Scientist: The target is a bacterial XRE family transcriptional regulator: MNMKVFFRNLIQRCTMTVNDAVAKRIAKLLAEKNMTQYRLEQLSGIQHGHMQWIMSGKSKTVTLSTVMMIAHGFGMTVLEFLNDDSFLYENLDVE

The starting nanobody, numbered sequentially along its chain, is: EVQLVESGGGLVQAGGSLRLSCVASGIFKLDGVAAWYRQPPGNERDWVATIRDGRTNYADSVKGRFTVSRDNAKNTLYLQMNSLEPEDTATYYCWDVDSNIWGQGTLVTVSS

Predicted starting complex, target first:
């Protein structure tokens, strides 16, 4: 038995899309900053429907320009936004 | 298998109240960042409320009417919905953000 596969099956959160990682990061930052999703939409310039699409996981990926807009909405650089364990290769399904 | 299970949905008249529950199963602890979302018929999932360390945030459309809370001893997240309106009709989902696990949803129908 492959131990990495065994642990992944035991901990379901080890397989998420790039979009899901972005959505997770957004939700955590909104909570940490005590900030509404609507406020982020205003500050980032992301349309409400597009934010709904991201947060609901309808896509598997998100463009870098969209990530840069989101990071800007939080007052962060894109590097600061991506500095989270959700973006580690072993936590993503990039195929 | 770790699951989140929503319950408490149903049919209610406008102006009424419902309390939704979201229970985590297994050794999984629902004690981090968690949220409620809802999907109205024919529409996309939309954010309702978020809770972290007792701090809460709400969508403008539900602020003052809905309250999210958590009972860590019961490993349960709640959504108290008061002054319900027909526009609140949706399938309600809980999301444990830290583990990226969604529940299966519970249907709330608000009739006039």
């Amino acid at each position: 038995m492959n131990m990495k596969v065994f642990f992944r099956n035991l901990i379901q959160r080890c397989t998420m899309t790039v979009n899901d990682a972005v959505a997770k990061r957004i939700a955590k930052l909104l909570a940490e900053k005590n900030m509404t999703q609507y406020r982020l939409e205003q500050l980032s310039g992301i349309q409400h429907g597009h934010m709904q699409w991201i947060m609901s996981g309808k896509s598997k990926t998100v463009t870098l320009s969209t990530v840069m807009m989101i990071a800007h909405g939080f007052g962060m650089t894109v590097l600061e936004f991506l500095n989270d364990d959700s973006f580690l290769y072993e936590n993503l399904d990039v195929e | 298998e770790v699951q989140l299970v929503e319950s408490g949905g149903g049919l209610v008249q406008a102006g009424g109240s419902l309390r939704l529950s979201c229970v985590a199963s297994g050794i999984f602890k629902l004690d981090g960042v968690a949220a409620w979302y809802r999907q109205p018929p024919g529409n996309e999932r939309d954010w309702v409320a978020t809770i972290r360390d007792g701090r809460t945030n709400y969508a403008d459309s539900v602020k003052g009417r809905f309250t999210v809370s958590r009972d860590n001893a019961k490993n349960t997240l709640y959504l108290q919905m008061n002054s319900l309106e027909p526009e609140d009709t949706a399938t309600y989902y809980c999301w444990d953000v830290d583990s990226n696990i969604w529940g299966q949803g519970t249907l709330v129908t608000v009739s006039s």

Colleague: All structures and outcomes here are computational predictions about the interface, not measurements.

Scientist: Tell me whether changing arginine 52 to asparagine leaves the binder holding the target better or worse than the starting design does. In CDR2, Arg52 rests against target Ala31 and Glu32.

Colleague: Worse, by prediction. No reliable pose emerges, perhaps because asparagine is too short and polar to cover that patch.

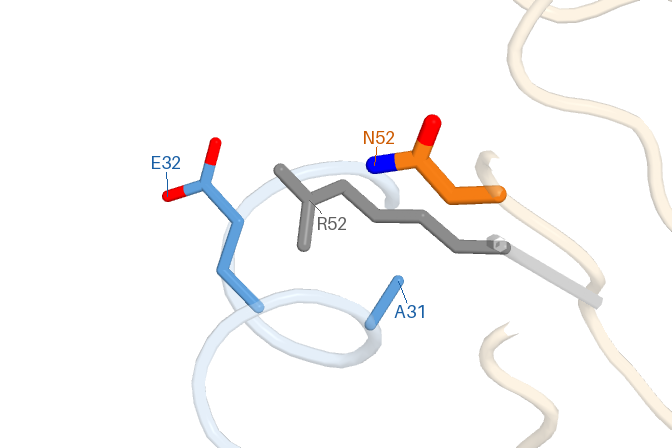
Arginine 52 (gray) to asparagine (orange), with target Ala31 and Glu32 (blue). Only one of the repeated predictions is pictured each time, with dashes for its possible hydrogen bonds; the description keeps to bonds found in a majority of the models.

Scientist: Up, down or flat for aspartate 98 to tyrosine? This CDR3 residue makes a backbone hydrogen bond with target Lys24 and a salt bridge with target Lys28.

Colleague: Predicted binding goes down. The candidate's placement is uncertain, and losing the negative charge beside two lysines is a likely cause.

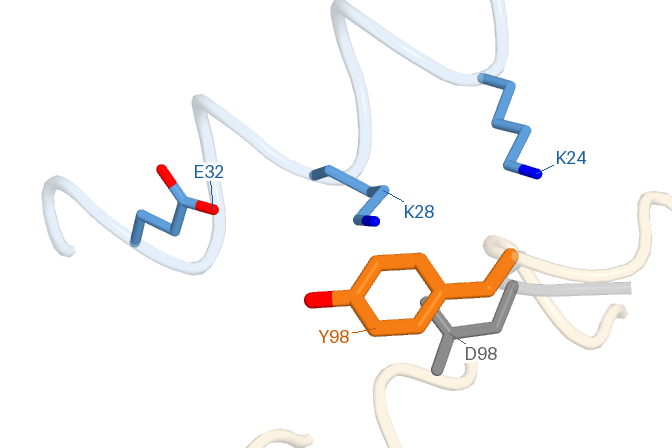
Aspartate 98 to tyrosine, overlaid on the earlier pose, with target Lys24, Lys28 and Glu32.

Scientist: Which way does arginine 55 to tyrosine push affinity? This CDR2 arginine only grazes target Asn34.

Colleague: Down, in the prediction, with no dependable pose. So faint a contact doesn't explain the loss.

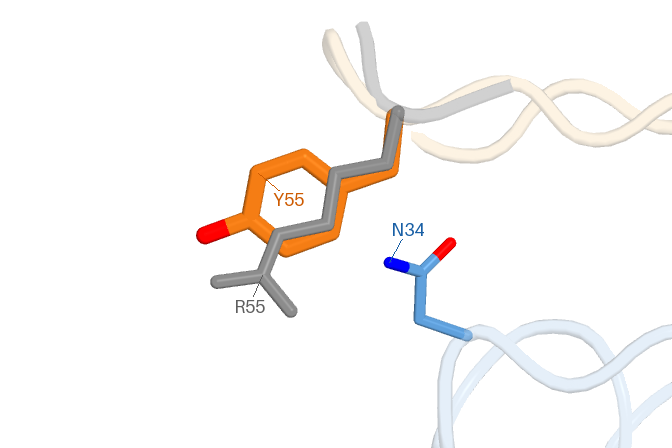
Arginine 55 to tyrosine, with target Asn34.

Scientist: Predict the shift for asparagine 100 to isoleucine, in CDR3, where the asparagine lies against target Met16.

Colleague: Downward; affinity is expected to drop. The binder has no clear placement. Isoleucine might seem to suit methionine, but the charged target residues nearby may prefer a polar neighbor.

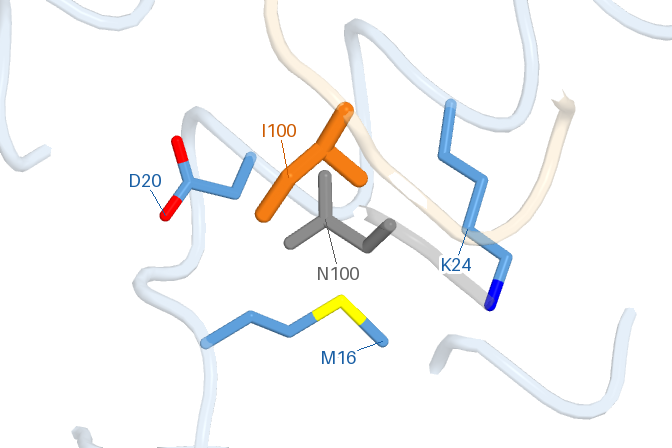
Asparagine 100 to isoleucine, with target Met16, Asp20 and Lys24.

Scientist: How would leucine 30 to glutamate affect engagement? This CDR1 leucine has no lasting target contact.

Colleague: It strengthens predicted engagement, and the candidate becomes the incumbent. Glu30 makes no steady contact either. Binder Val33 gains packing against target Lys28, while binder Glu44, Arg52 and Asn100 lose packing against target Lys58, Glu32 and Met16, respectively. The added negative charge may complement the target's lysine-rich helix from a distance.

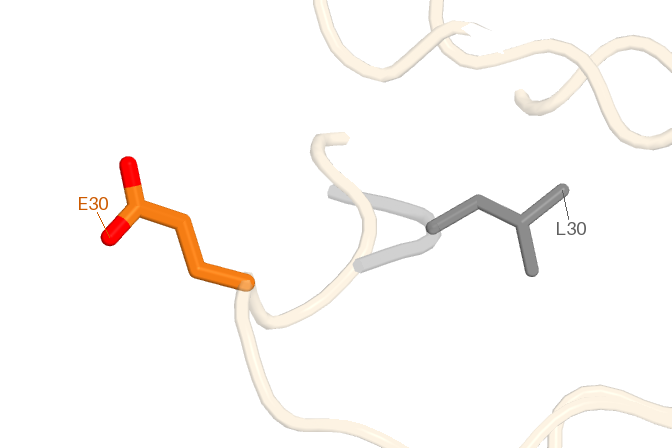
Leucine 30 to glutamate, superimposed, with no target residue close enough to draw.

Scientist: What's the verdict on tryptophan 95 to leucine? The CDR3 tryptophan spans target Ala23, Lys24, Ala27 and Met55.

Colleague: Unfavorable: much weaker predicted binding, and no trustworthy pose. Leucine probably cannot fill the space that the broad ring occupies over those small alanines.

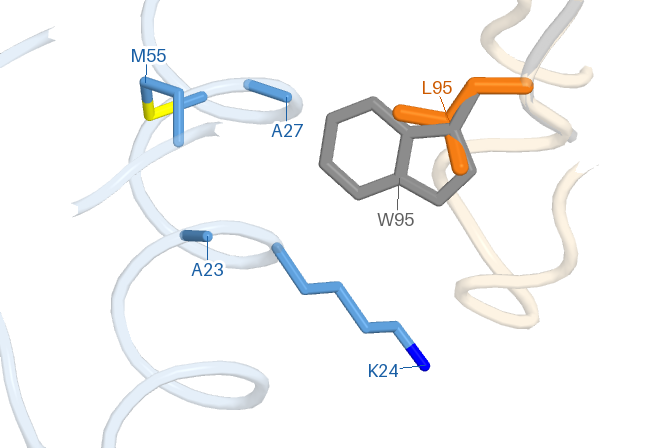
Tryptophan 95 to leucine, overlaid on the earlier pose, with target Ala23, Lys24, Ala27 and Met55.

Scientist: Is alanine 34 to leucine better or worse? This CDR1 alanine has no regular partner on the target.

Colleague: Better, as computed, so it joins Glu30 in the incumbent. Leucine finds no partner either, so contacts don't explain the gain; it might support the loop's shape.

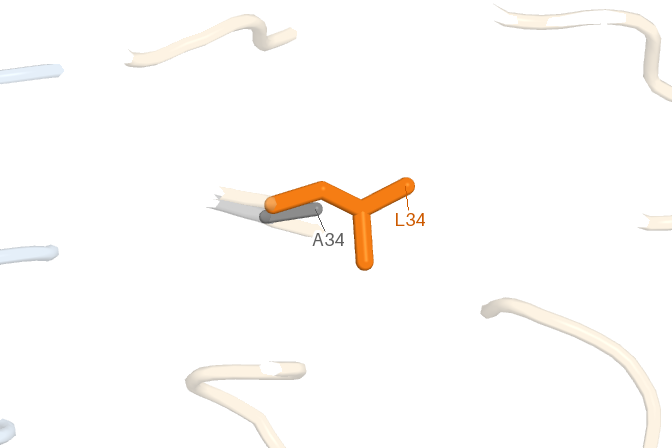
Alanine 34 to leucine, with no target residue within drawing range.

Scientist: Up, down or flat for glycine 32 to asparagine, also in CDR1 and without a steady target contact?

Colleague: Predicted binding goes far down. Asparagine adds no contact. Binder Lys29 is no longer close to target Lys28, but separating like charges ought to help. Perhaps the loop needs glycine's backbone freedom.

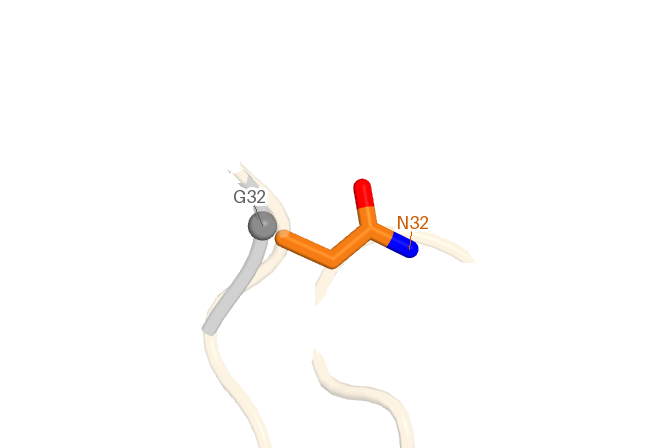
Glycine 32 to asparagine, with no target residue near enough to show.

Scientist: Does arginine 55 to threonine push affinity up or down? The arginine now brushes target Ala31, Glu32 and Asn34.

Colleague: Neither, the prediction suggests, and the incumbent stays. Threonine settles against target Asn34, apparently an even trade for those glancing contacts.

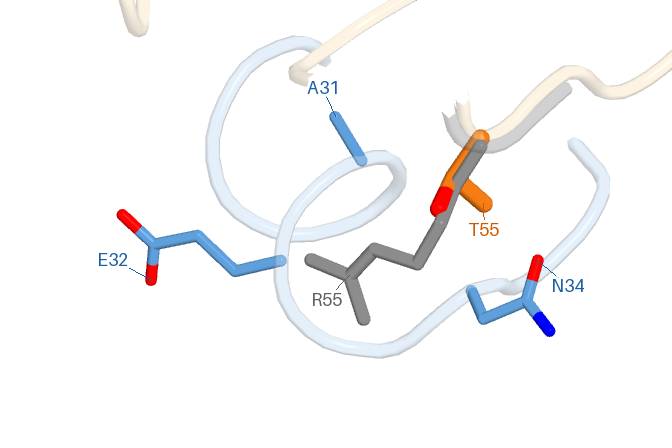
Arginine 55 to threonine, with target Ala31, Glu32 and Asn34.

Scientist: Predict the shift for three changes together: phenylalanine 28 to leucine, arginine 52 to leucine and serine 99 to aspartate. Arg52 touches target Ala31; the others, in CDR1 and CDR3, hold no steady contact.

Colleague: Upward; modelled affinity rises, and all three enter the incumbent. Leu52 covers target Ala31 and Glu32, and binder Asn57 gains a hydrogen bond to the backbone of target Asn34. Leu28 and Asp99 still lack stable partners. Snugger packing or a more negative binder could be responsible, but no single change can take the credit.

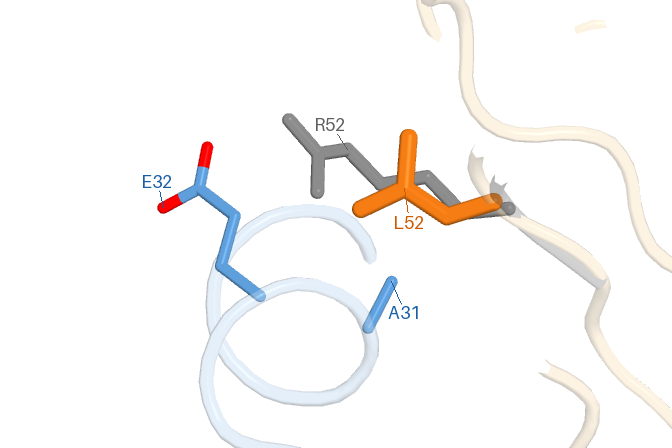
Arginine 52 to leucine, with target Ala31 and Glu32.

Scientist: How would arginine 55 to threonine affect engagement in this incumbent, where the arginine skims target Glu32 and Asn34?

Colleague: Predicted engagement is about unchanged, so Arg55 stays. Threonine only grazes target Asn34, suggesting that neither residue contributes much here.

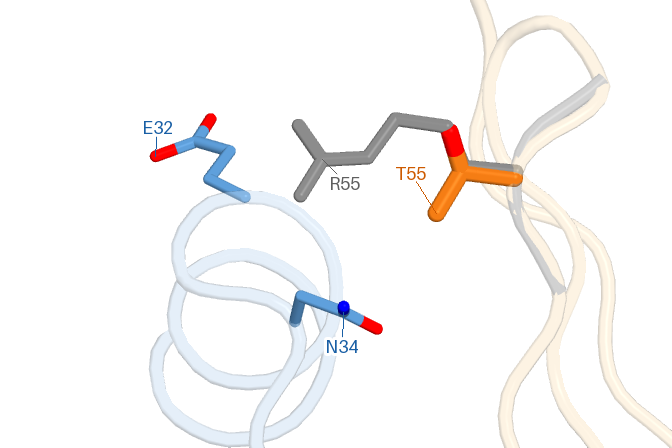
Arginine 55 to threonine, with target Glu32 and Asn34.

Scientist: What's the verdict on leucine 28 to isoleucine, glutamate 30 to leucine and leucine 52 to phenylalanine together? Only Leu52 consistently touches the target, at Ala31 and Glu32.

Colleague: Unfavorable: far weaker computed binding. Phe52 keeps those contacts, the other two make none, and binder Asp99 gains a salt bridge to target Arg8. However, binder Glu44 loses its packing against target Gln52, and binder Asn57 its bond to the backbone of target Asn34. Undoing the helpful Glu30 may contribute, though the effects can't be separated.

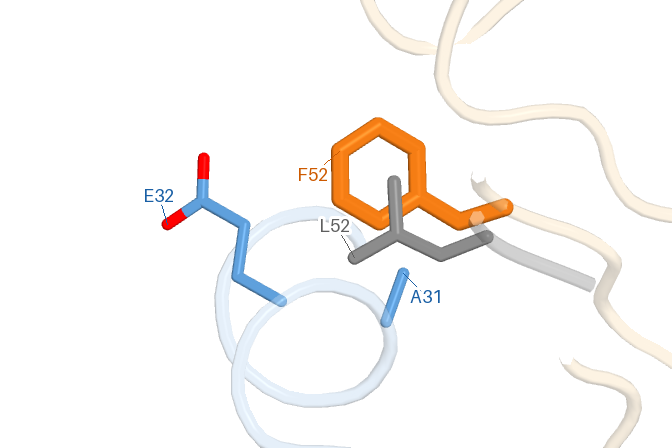
Leucine 52 to phenylalanine, with target Ala31 and Glu32.

Scientist: Better or worse with asparagine 57 to arginine? This CDR2 asparagine hydrogen-bonds to target Asn34, including its backbone.

Colleague: Far worse, by prediction. No convincing pose appears. Arginine is probably too long to reproduce those close-range bonds.

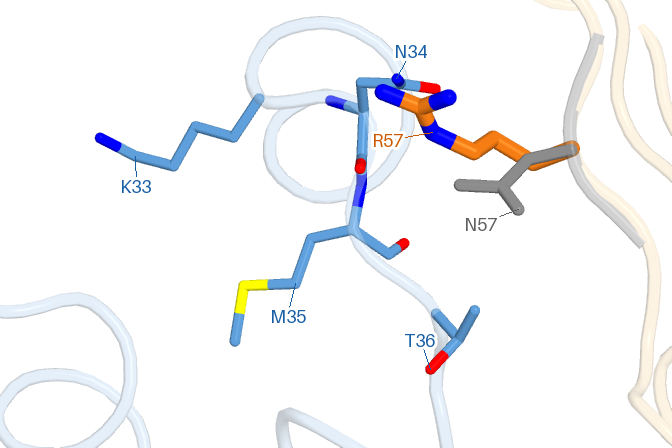
Asparagine 57 to arginine, overlaid on the earlier pose, with target Lys33, Asn34, Met35 and Thr36.

Scientist: Up, down or flat for threonine 50 to proline? The CDR2 threonine scarcely reaches target Ala31.

Colleague: Predicted binding falls sharply, and the pose is unresolved. That light contact hardly accounts for it. Proline removes a backbone hydrogen-bond donor and may distort the strand leading into the loop.

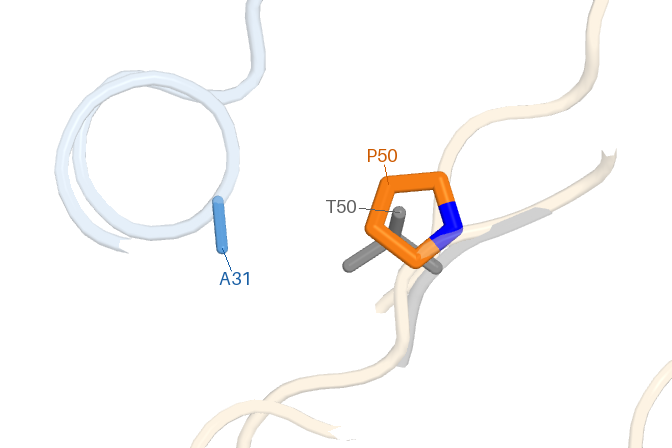
Threonine 50 to proline, overlaid on the earlier pose, with target Ala31.

Scientist: Which way does valine 33 to methionine push affinity? This CDR1 valine nestles against target Lys28 and Ala31.

Colleague: Far down, as modelled. The candidate can't be placed reliably. A compact valine seems to fit against the helix where a longer chain would crowd it.

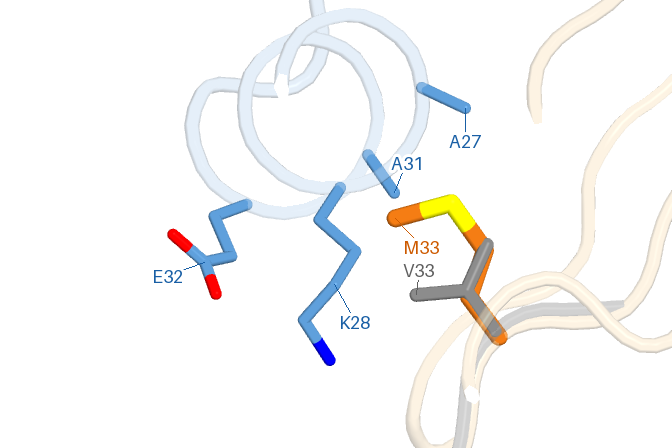
Valine 33 to methionine, overlaid on the earlier pose, with target Ala27, Lys28, Ala31 and Glu32.

Scientist: Predict the shift for asparagine 57 to serine, again at the residue that hydrogen-bonds to target Asn34.

Colleague: Downward; expected affinity drops steeply, with no settled pose. Serine is polar but may fall short of bridging both sites. With arginine also faring badly, asparagine's particular geometry seems to matter.

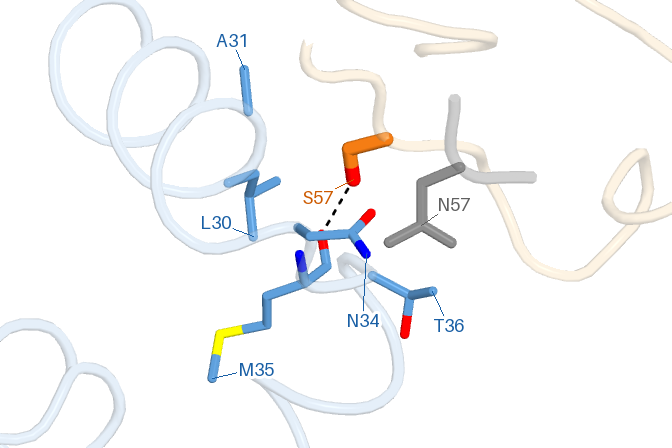
Asparagine 57 to serine, with target Leu30, Ala31, Asn34, Met35 and Thr36.

Scientist: How would threonine 50 to tyrosine, asparagine 57 to tyrosine and tyrosine 58 to histidine together affect engagement? In CDR2, Asn57 bonds to target Asn34, while Thr50 and Tyr58 lightly touch target Ala31 and Thr36, respectively.

Colleague: They greatly weaken predicted engagement. The new contacts can't be assigned with confidence. Losing Asn57 could be enough, judging by its single changes, but the other two may add to the damage.

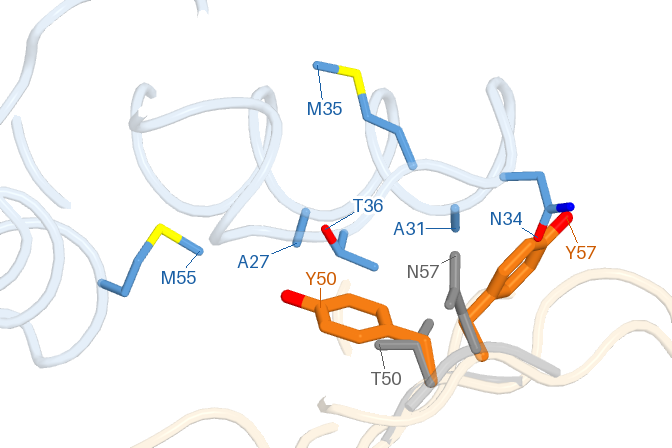
Asparagine 57 and threonine 50 each to tyrosine, overlaid on the earlier pose, with target Ala27, Ala31, Asn34, Met35, Thr36 and Met55.

Scientist: What's the verdict on valine 97 to isoleucine? This CDR3 valine sits against target Lys24 and Ala27.

Colleague: Unfavorable: much weaker predicted binding. Isoleucine meets target Ala27 and Lys28 instead. Binder Val33 and Glu44 lose their packing against target Lys28 and Gln52, and binder Asn57 loses its bond to the backbone of target Asn34. One extra carbon may be enough to nudge the whole binder out of place.

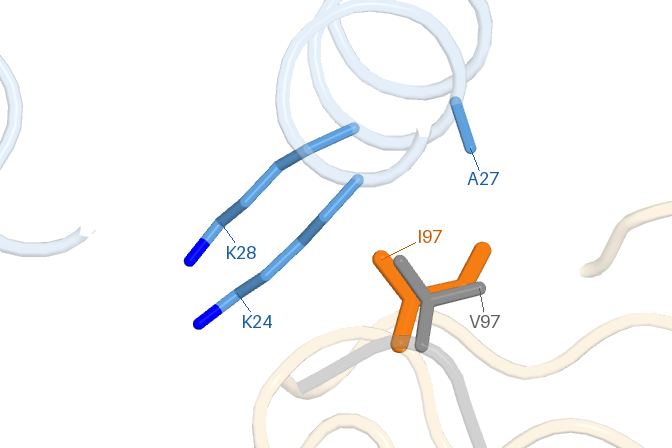
Valine 97 to isoleucine, with target Lys24, Ala27 and Lys28.

Scientist: Which design comes out best overall?

Colleague: The incumbent, carrying Leu28, Glu30, Leu34, Leu52 and Asp99. It is predicted to bind far better than the start, with moderate confidence in its interface: EVQLVESGGGLVQAGGSLRLSCVASGILKEDGVLAWYRQPPGNERDWVATILDGRTNYADSVKGRFTVSRDNAKNTLYLQMNSLEPEDTATYYCWDVDDNIWGQGTLVTVSS

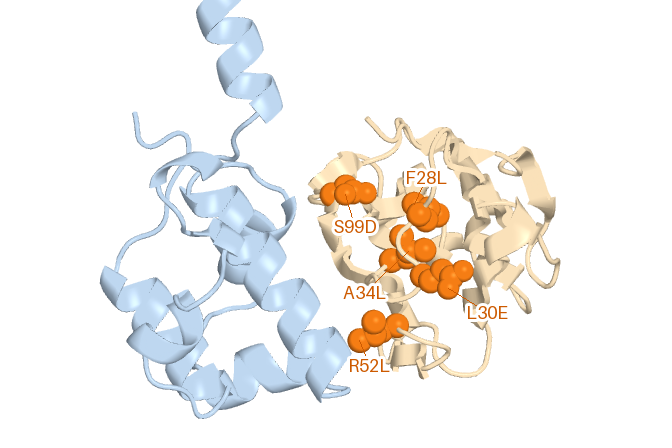
The final complex, with the target pale blue, the binder pale orange and the changed side chains as orange spheres.

Scientist: So what does this target want from a binder?

Colleague: The predictions favor closely fitted nonpolar side chains along the target helix from Ala23 to Glu32: a broad Trp95, compact valines at 33 and 97, and probably Leu52, though it is never tested alone. They also favor two polar anchors, binder Asp98 at target Lys24 and Lys28, and binder Asn57 at target Asn34.

The framework completes the modelled interface, although no change tests it. Binder Tyr37 meets target Met55, binder Glu44 meets target Gln52 and Lys58, binder Arg45 meets target Ser56, and binder Trp47 meets target Thr36 and Gln37.

Away from direct contact, the predictions prefer Glu30, Gly32 and Leu34 in the binder, and added negative charge may help. Position 55 tolerates threonine, whereas tyrosine there and isoleucine at 100 both set the starting design back. Above all, the predictions argue against enlarging either valine, shrinking Trp95, replacing the polar anchors or putting proline at 50.